The target is a KTSC domain-containing protein from Pedobacter agri.

Target sequence, possibly one domain of the protein: MKKVTLLNQSFNVHDRLEQFNVNIAQSSSVSFFGSNPNTGSMFVQFKNGGTYIYSGVTPEVRKEMHTAPSIGSFISKNLVKKFPSEKLEGKGIFS

Starting nanobody, numbered sequentially along the chain: QVQLQESGGGLVQPGGSLRLSCAASGTSYPLFLLGWYRQAPGKERELVASIDIDGDPEYAESVEGRFTISRDNVKNTLYLQMNSLKPEDTAMYYCRDELDKSWGQGTQVTVSS

This is the structural model for those sequences.
């Protein structure tokens, strides 16, 4: 089982997310997000625990997401309706 | 799984008003990623209005100024206030959960004299 350390806390990582970077979101609605630069995929984990993988995400969108002033607003405007997604069984990132 | 139930459709004269409701249950919180779509006979489904995480609405150009989207997070309900209705607004109206890509069953709006 893969683990990552974020802010001095250890988290388990779902097998489907092994190749993704993992970032803690500063957001009221999003817990974690990340990208796999080799595939152009991104994942988003919402505070309710739902985790989605978005595919075909362009390099421009992936780059902008990391610097967005509001990650939740960015996701809703630029990711959710624009790219195909898959909902994971269970949580993506968990302790 | 999100379950979506639309209501409020009906027959109305041109210039009239209707208010559509979409009750959501079993939803993956947050409810803020719901939208209204419509499909007229022989046409593709099209976005009518959506509301984002910040509460900012988006409207199709054909309805801007006439339709207003809103939500009630306590009741888990999305609304579409439709004013100044035209025959071109005749369609089946659908609520959609943008995260799970799931649809309601639809409610018919018919604008005819």
């Amino acid at each position: 089982m893969k683990k990552v350390t974020l802010l001095n806390q250890s988290f388990n990582v779902h097998d489907r997310l092994e190749q993704f970077n993992v970032n803690i979101a500063q957001s009221s609605s999003v817990s974690f997000f990340g990208s796999n630069p080799n595939t152009g995929s991104m994942f988003v984990q919402f505070k309710n625990g739902g985790t989605y993988i978005y595919s075909g995400v362009t390099p421009e969108v992936r780059k902008e997401m990391h610097t967005a002033p509001s990650i939740g607003s960015f996701i809703s405007k630029n990711l959710v309706k624009k790219f195909p997604s898959e909902k994971l069984e269970g949580k993506g990132i968990f302790s | 799984q999100v379950q979506l139930q639309e209501s409020g459709g009906g027959l109305v004269q041109p210039g009239g008003s209707l208010r559509l409701s979409c009750a959501a249950s079993g939803t993956s919180y947050p409810l803020f990623l719901l939208g209204w779509y419509r499909q007229a006979p022989g046409k593709e489904r099209e976005l009518v209005a959506s509301i984002d995480i910040d509460g900012d609405p988006e409207y199709a150009e054909s309805v801007e100024g006439r339709f207003t989207i809103s939500r009630d997070n306590v009741k888990n309900t999305l609304y579409l206030q439709m004013n100044s209705l035209k025959p071109e607004d005749t369609a089946m109206y659908y609520c959609r959960d943008e995260l799970d890509k799931s649809w309601g069953q639809g409610t018919q709006v018919t604008v005819s004299s």

Every structure and outcome here is a computer model's judgment of the interface, and none is a laboratory measurement.

The first design makes D52P and D54Y in CDR2. In the starting nanobody, Asp52 forms a salt bridge with target Lys77, and Asp54 hydrogen-bonds to target Ser73. The design comes out far behind in the prediction, with no dependable placement on the target. Losing both polar links may matter, as may stiffening the loop with proline. The starting nanobody remains the parent sequence, the one that new mutations build on.

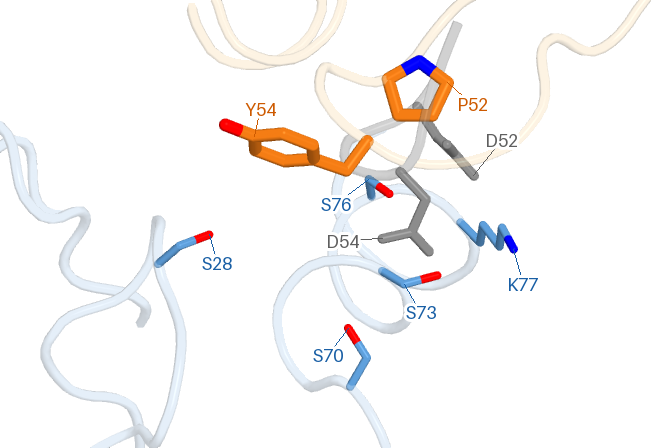
D52P and D54Y overlaid on the earlier pose near target Ser73 and Lys77, with old side chains gray, new ones orange and target residues blue. These views use one predicted model apiece and draw its polar contacts as dashes; the description keeps to bonds found in a majority of the models.

Next come S50W and D54E, replacing the serine that hydrogen-bonds to target Lys81 and the aspartate at target Ser73. The modelled interaction is essentially unchanged, and neither mutation is kept. Trp50 lies against target Ser76 and Lys81, and Glu54 against target Gly72 and Ser73, while binder Glu58 loses its salt bridge to Lys81. Added packing may simply offset the lost polar bonds.

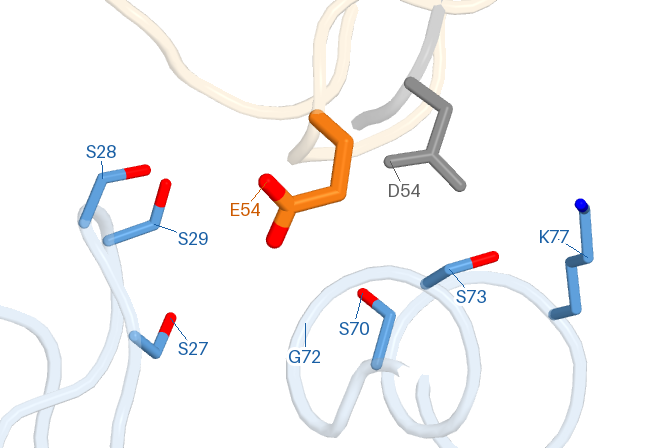
D54E beside target Gly72 and Ser73.

The third design pairs P30I in CDR1 with L99F in CDR3. Pro30 has no lasting contact, whereas Leu99 nestles against target Phe46, Tyr52 and Val80. The modelled interaction gets much weaker, and the binder finds no reliable position. That hydrophobic patch may suit leucine's shape better than a flat ring, though removing the proline could also unsettle CDR1.

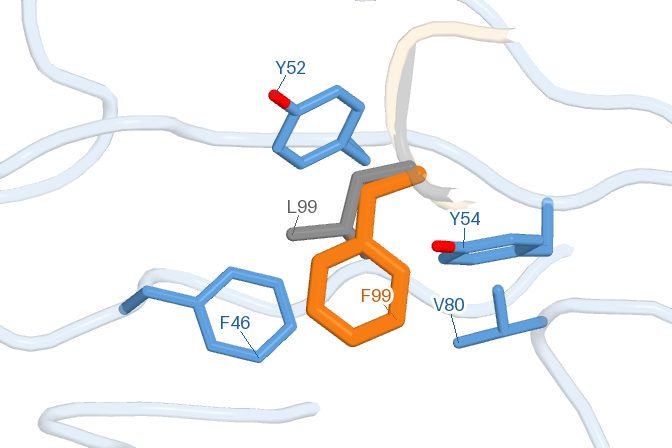
L99F overlaid on the earlier pose, among target Phe46, Tyr52, Tyr54 and Val80.

L33F alters a CDR1 leucine touching target Val80, and P57T a CDR2 proline with no regular contact. This design comes out ahead in the prediction and becomes the parent sequence. Phe33 reaches target Ser76 as well as Val80. Binder Tyr29 gains contact with target Lys47 and Asn48, and binder Phe32 with target Phe46, although binder Ser50 and Glu58 let go of target Lys81. Broader packing plausibly explains the gain, but Thr57 could contribute through loop shape.

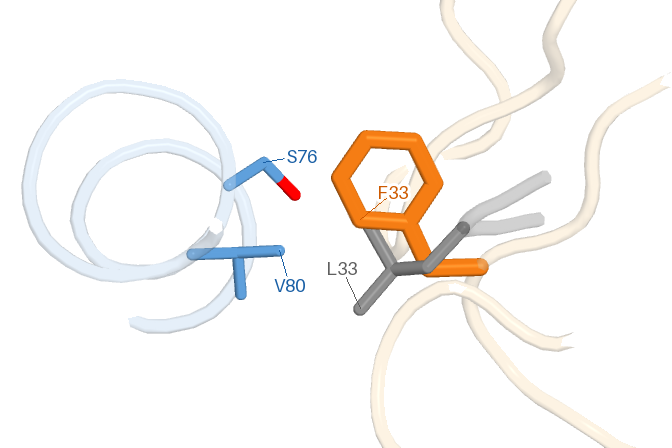
L33F next to target Ser76 and Val80.

The fifth design combines T27P, F33Y and L99D. Binder Thr27 grazes target Asn48, Phe33 rests on target Ser76 and Val80, and Leu99 occupies the hydrophobic patch. The prediction puts it far behind, without a trustworthy pose. Burying aspartate's charge among nonpolar groups is a likely cost, and tyrosine's hydroxyl may add another.

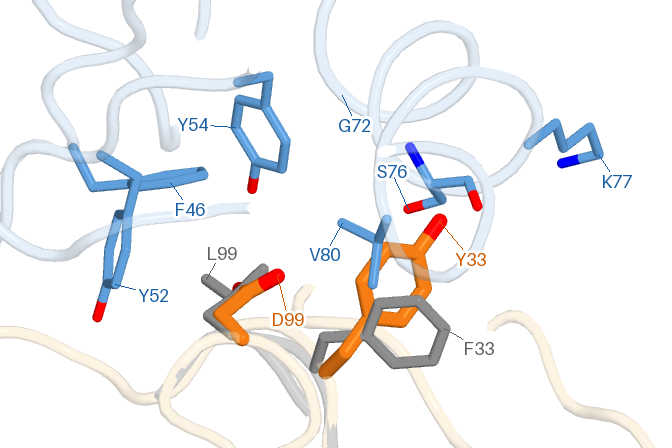
L99D and F33Y overlaid on the earlier pose near target Phe46, Tyr52, Ser76 and Val80.

D54N is then joined with L99F. In this parent sequence, Asp54 hydrogen-bonds to target Ser70 and the Ser73 backbone, while Leu99 still meets target Phe46, Tyr52 and Val80. The modelled interaction weakens sharply, and no clear pose emerges. Phe99 has now accompanied large losses with different partners, which casts suspicion on it without isolating it.

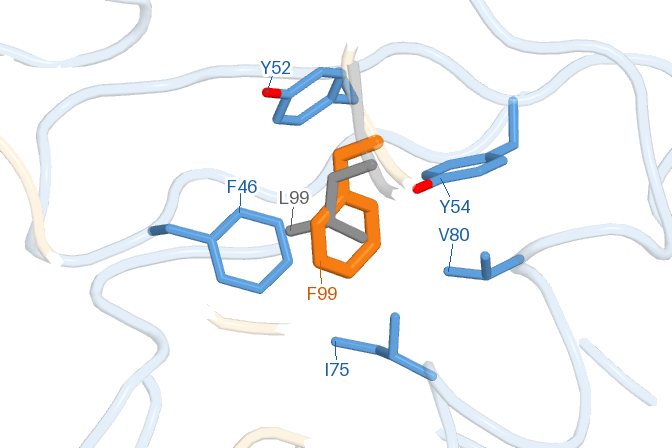
L99F overlaid on the earlier pose, with target Phe46, Tyr52, Ile75 and Val80.

The seventh design carries P30N, D52N and L99W. Pro30 brushes target Asn48, Asp52 touches target Ser76 and pairs with Lys77, and Leu99 sits in its patch. It lands far behind in the prediction, its placement uncertain. Tryptophan may fit poorly where leucine sat, and neutral Asn52 gives up a salt bridge without offering much nonpolar surface in return.

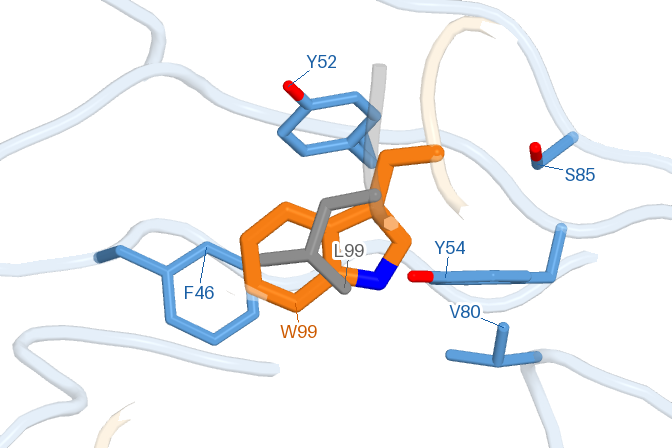
L99W among target Phe46, Tyr52, Tyr54 and Val80.

S28T and S50Q change binder serines that make no consistent contact in the parent sequence. The modelled interaction gets stronger, and both are carried forward. Gln50 hydrogen-bonds to target Lys81, while Thr28 stays out of contact. The backbone of binder Ile53 gains a hydrogen bond to target Ser29, though binder Asp56 loses its salt bridge with target Lys77. Glutamine's longer reach is a plausible cause, but it is not tested alone.

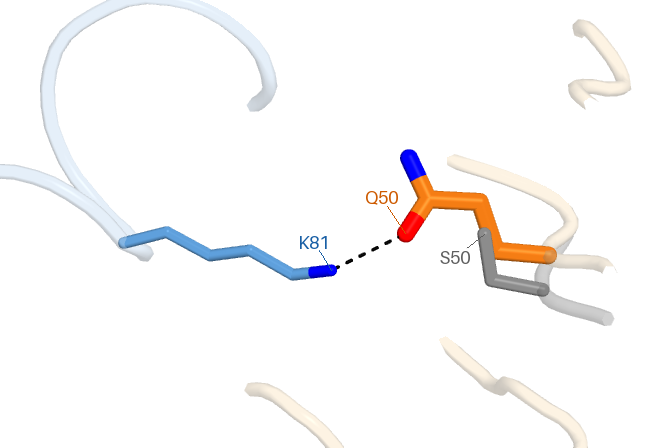
S50Q beside target Lys81.

The ninth design makes F32R, I53L and E98Q. Binder Phe32 covers target Ser29, Phe46 and Asn48, Ile53 fits against target Phe46, Gly72 and Ile75, and Glu98 forms a salt bridge with target Lys81. The result falls far behind in the prediction, with no convincing pose. Arginine brings charge beside an aromatic ring, leucine changes the branching, and glutamine removes a charge pair, so any of them could be responsible.

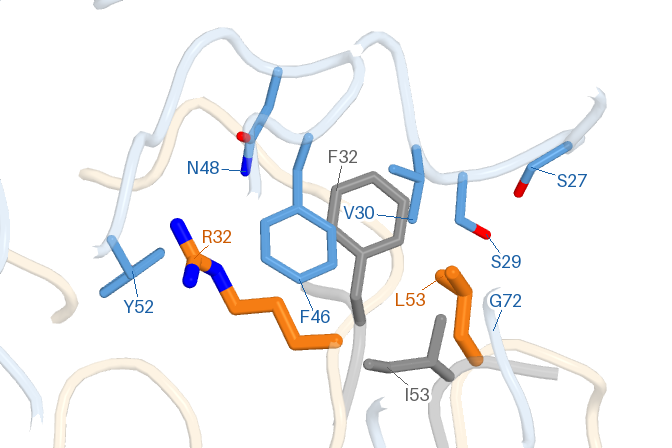
F32R and I53L overlaid on the earlier pose near target Ser29, Phe46, Asn48 and Gly72.

F32P replaces that same ring, while Q50S shortens the side chain bonded to target Lys81. The modelled interaction gets much weaker, and the binder shifts. Pro32 still touches target Phe46 and Asn48, but Ser50 only skims Lys81. Binder Tyr37 loses its hydrogen bond to that lysine, and binder Ile53 leaves Phe46. Proline may distort CDR1 just as the hold on Lys81 loosens.

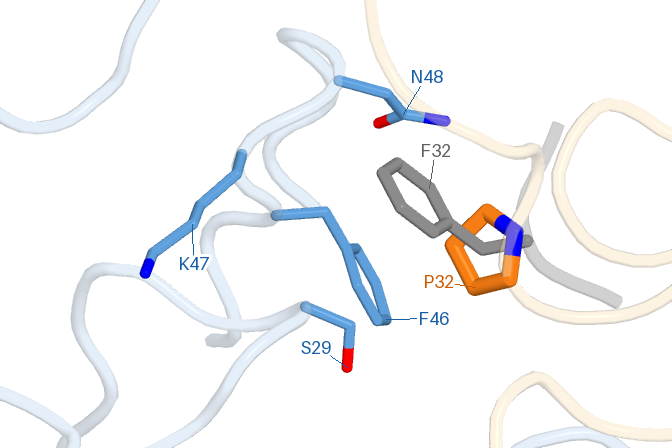
F32P near target Ser29, Phe46, Lys47 and Asn48.

The eleventh design has I53W and L99Y, changing the aliphatic side chains that meet target Phe46 alongside Ile75 and Val80, respectively. It comes out far behind in the prediction and lacks a settled pose. Large rings probably fit these sites less well than the compact originals.

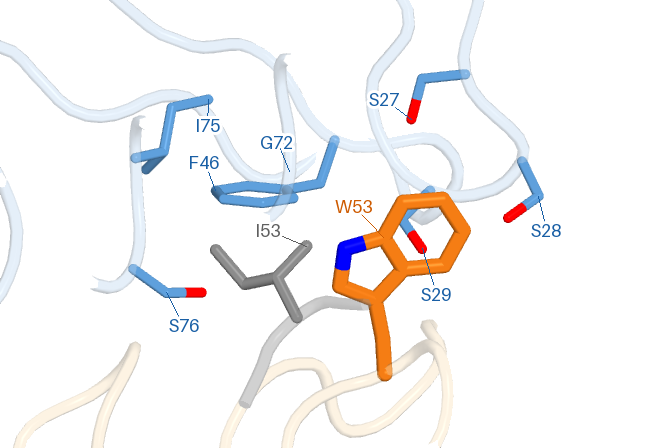
I53W overlaid on the earlier pose near target Phe46, Gly72, Ile75 and Ser76.

L31F, F32G and D52L arrive together. Binder Leu31 has no stable contact, Phe32 covers target Ser29, Phe46 and Asn48, and Asp52 now only rests against target Ser76. The design comes out ahead in the prediction and is the new parent sequence. Phe31 takes over the ring's former contacts and adds target Lys47, while Gly32 stands clear. Leu52 lies along target Ser73 and Ser76. Binder Glu58 gains a salt bridge with target Lys77, and binder Asp100 loses one with target Lys87. Glycine may let the loop present its ring from the neighboring position, though Leu52 could share the credit.

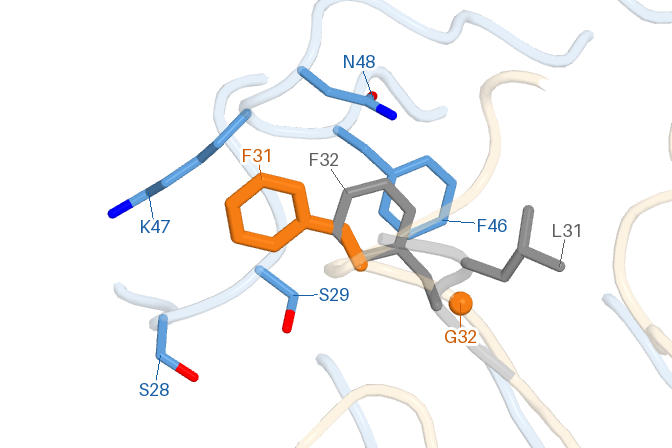
L31F and F32G near target Ser29, Phe46, Lys47 and Asn48, with the old binder overlaid on the new pose.

The thirteenth design makes F31N, Q50W and L99W, replacing the ring over target Phe46, the glutamine bonded to target Lys81 and the leucine in the hydrophobic patch. The modelled interaction is far weaker. Asn31 only grazes target Ser29 and Asn48, and Trp50 hardly reaches target Lys77. Trp99 keeps leucine's partners, but binder Asp100 and Lys101 lose their hydrogen bonds to target Tyr52 and the Val80 backbone. Tryptophan may displace its CDR3 neighbors, compounding the loss of the CDR1 ring.

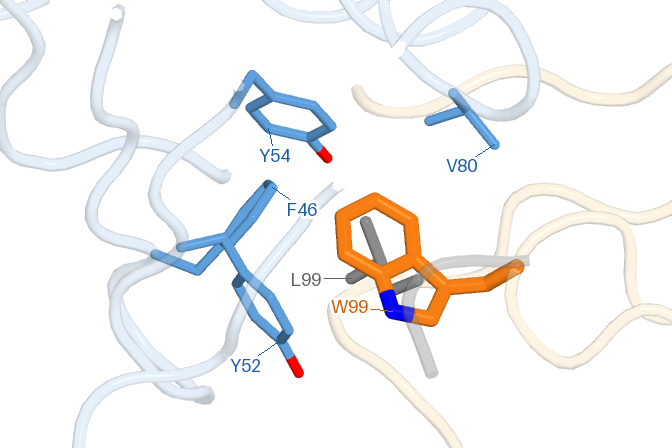
L99W with target Phe46, Tyr52, Tyr54 and Val80.

F33R, L52Y and D54Y follow. Binder Phe33 touches target Ser76, Val80 and Lys81, Leu52 touches target Ser73 and Ser76, and Asp54 touches target Gly72. The prediction places this design far behind, in a different pose. Arg33 and Tyr52 now meet target His66, while Tyr54 lies against target Ser35, Met42, Arg62 and Met65. These new contacts probably reflect a poor fit at the original site more than a useful alternative.

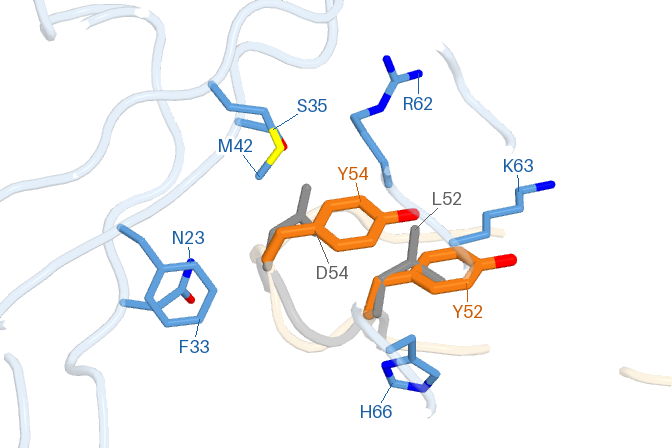
L52Y and D54Y near target Ser35, Met42, Arg62 and His66, with the old binder overlaid on the new pose.

The fifteenth design pairs T27S with E98L. Thr27 lightly touches target Asn48, and Glu98 both leans on target Lys81 and forms a salt bridge with it. The modelled interaction gets weaker, though not drastically. Leu98 keeps the contact without the charge pair, and binder Lys101 loses its hydrogen bond to the target Val80 backbone. Those losses seem to outweigh a new bond from the Ser27 backbone to Asn48 and the restored salt bridge between binder Asp100 and target Lys87.

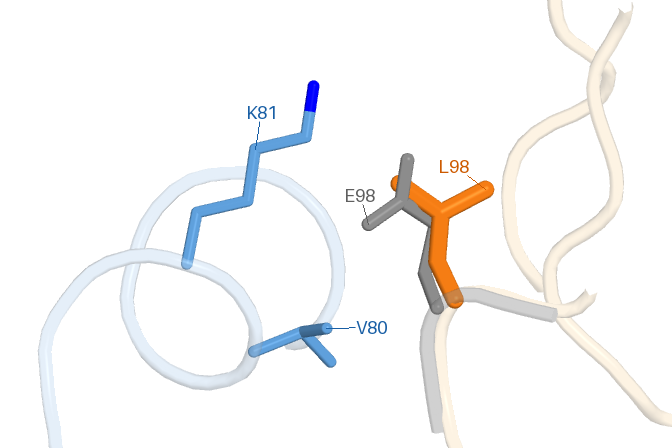
E98L beside target Val80 and Lys81.

F31L and E98D shrink the ring over target Phe46 and the acid paired with target Lys81. The design drops far behind in the prediction, and its pose is unresolved. With glycine at position 32, no ring remains at either CDR1 position to cover Phe46, and aspartate may be too short to pair well with the lysine.

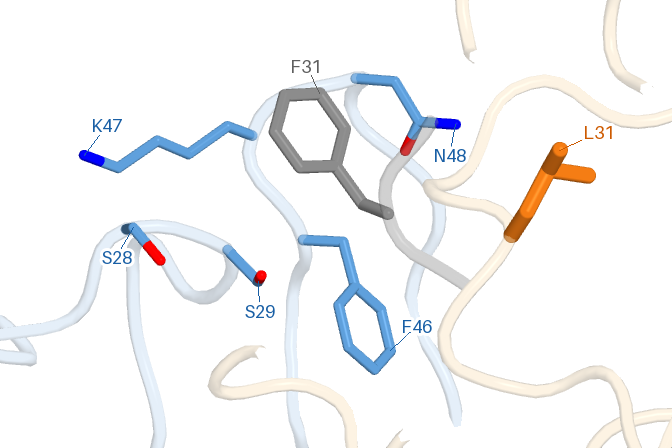
F31L overlaid on the earlier pose near target Ser29, Phe46, Lys47 and Asn48.

Y29R and L52A change a binder tyrosine that brushes target Asn48 and the leucine along target Ser73 and Ser76. The modelled interaction weakens greatly, leaving no credible placement. Alanine offers little surface to the helix, and arginine may be unwelcome near target Lys47.

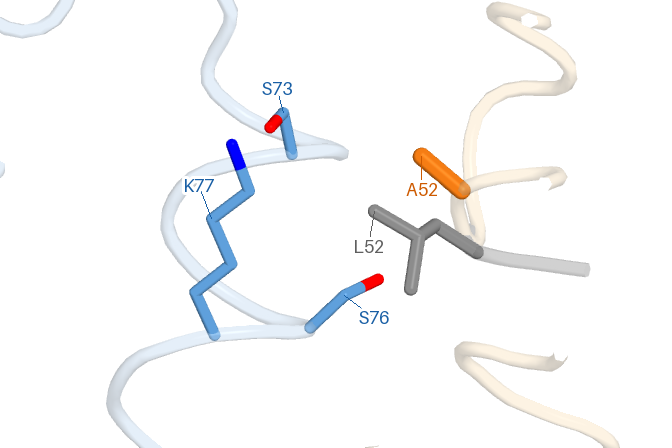
L52A near target Ser73, Ser76 and Lys77.

The eighteenth design combines F33R and D54E, replacing the ring against target Ser76, Val80 and Lys81 and the acid at target Gly72. It comes out far behind in the prediction, with no firm pose. Glu54 was tolerated in the second design, albeit in another setting, so the likelier cause is Arg33, which puts positive charge beside Val80 and Lys81.

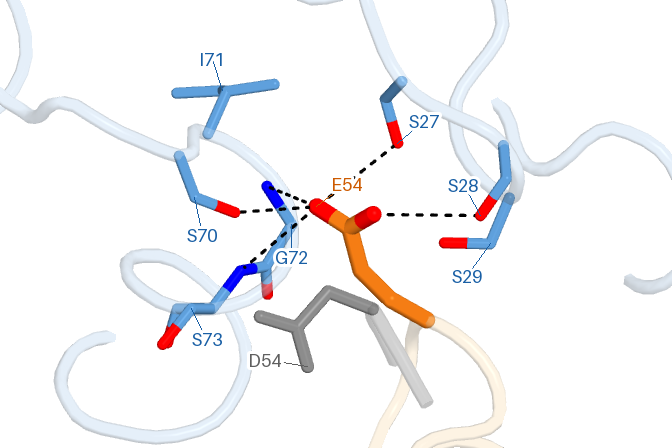
D54E near target Ser70, Gly72 and Ser73.

The best design overall is the twelfth, carrying S28T, L31F, F32G, L33F, S50Q, D52L and P57T. It is far ahead of the starting nanobody in the prediction, with a confidently modelled interface.

Final sequence: QVQLQESGGGLVQPGGSLRLSCAASGTTYPFGFLGWYRQAPGKERELVAQILIDGDTEYAESVEGRFTISRDNVKNTLYLQMNSLKPEDTAMYYCRDELDKSWGQGTQVTVSS

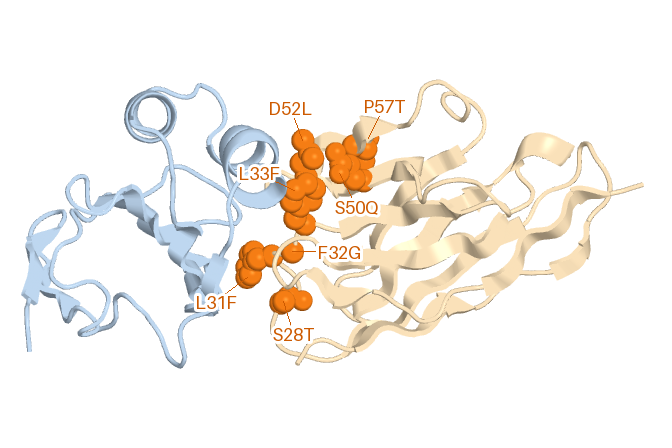
The final complex, with the target pale blue, the binder pale orange and side chains that differ from the start as orange spheres.

The predictions favor a binder that covers target Phe46 and Val80 with well-fitted hydrophobic side chains. That means phenylalanine at binder position 31, with glycine beside it, phenylalanine at 33, isoleucine at 53 and leucine at 99. Leucine at 52 extends the packing along target Ser73 and Ser76.

Around that core, they favor polar partners with enough reach. Binder Tyr37, Gln50 and Glu98 engage target Lys81, Glu58 pairs with target Lys77, and Asp100 and Lys101 hydrogen-bond to target Tyr52 and the Val80 backbone.

The predictions disfavor aromatic rings or an acid at binder position 99, arginine at 32 or 33, smaller residues in place of Phe31 or Leu52, and replacing Glu98. Because every design changes several residues at once, these preferences are inferences from combinations.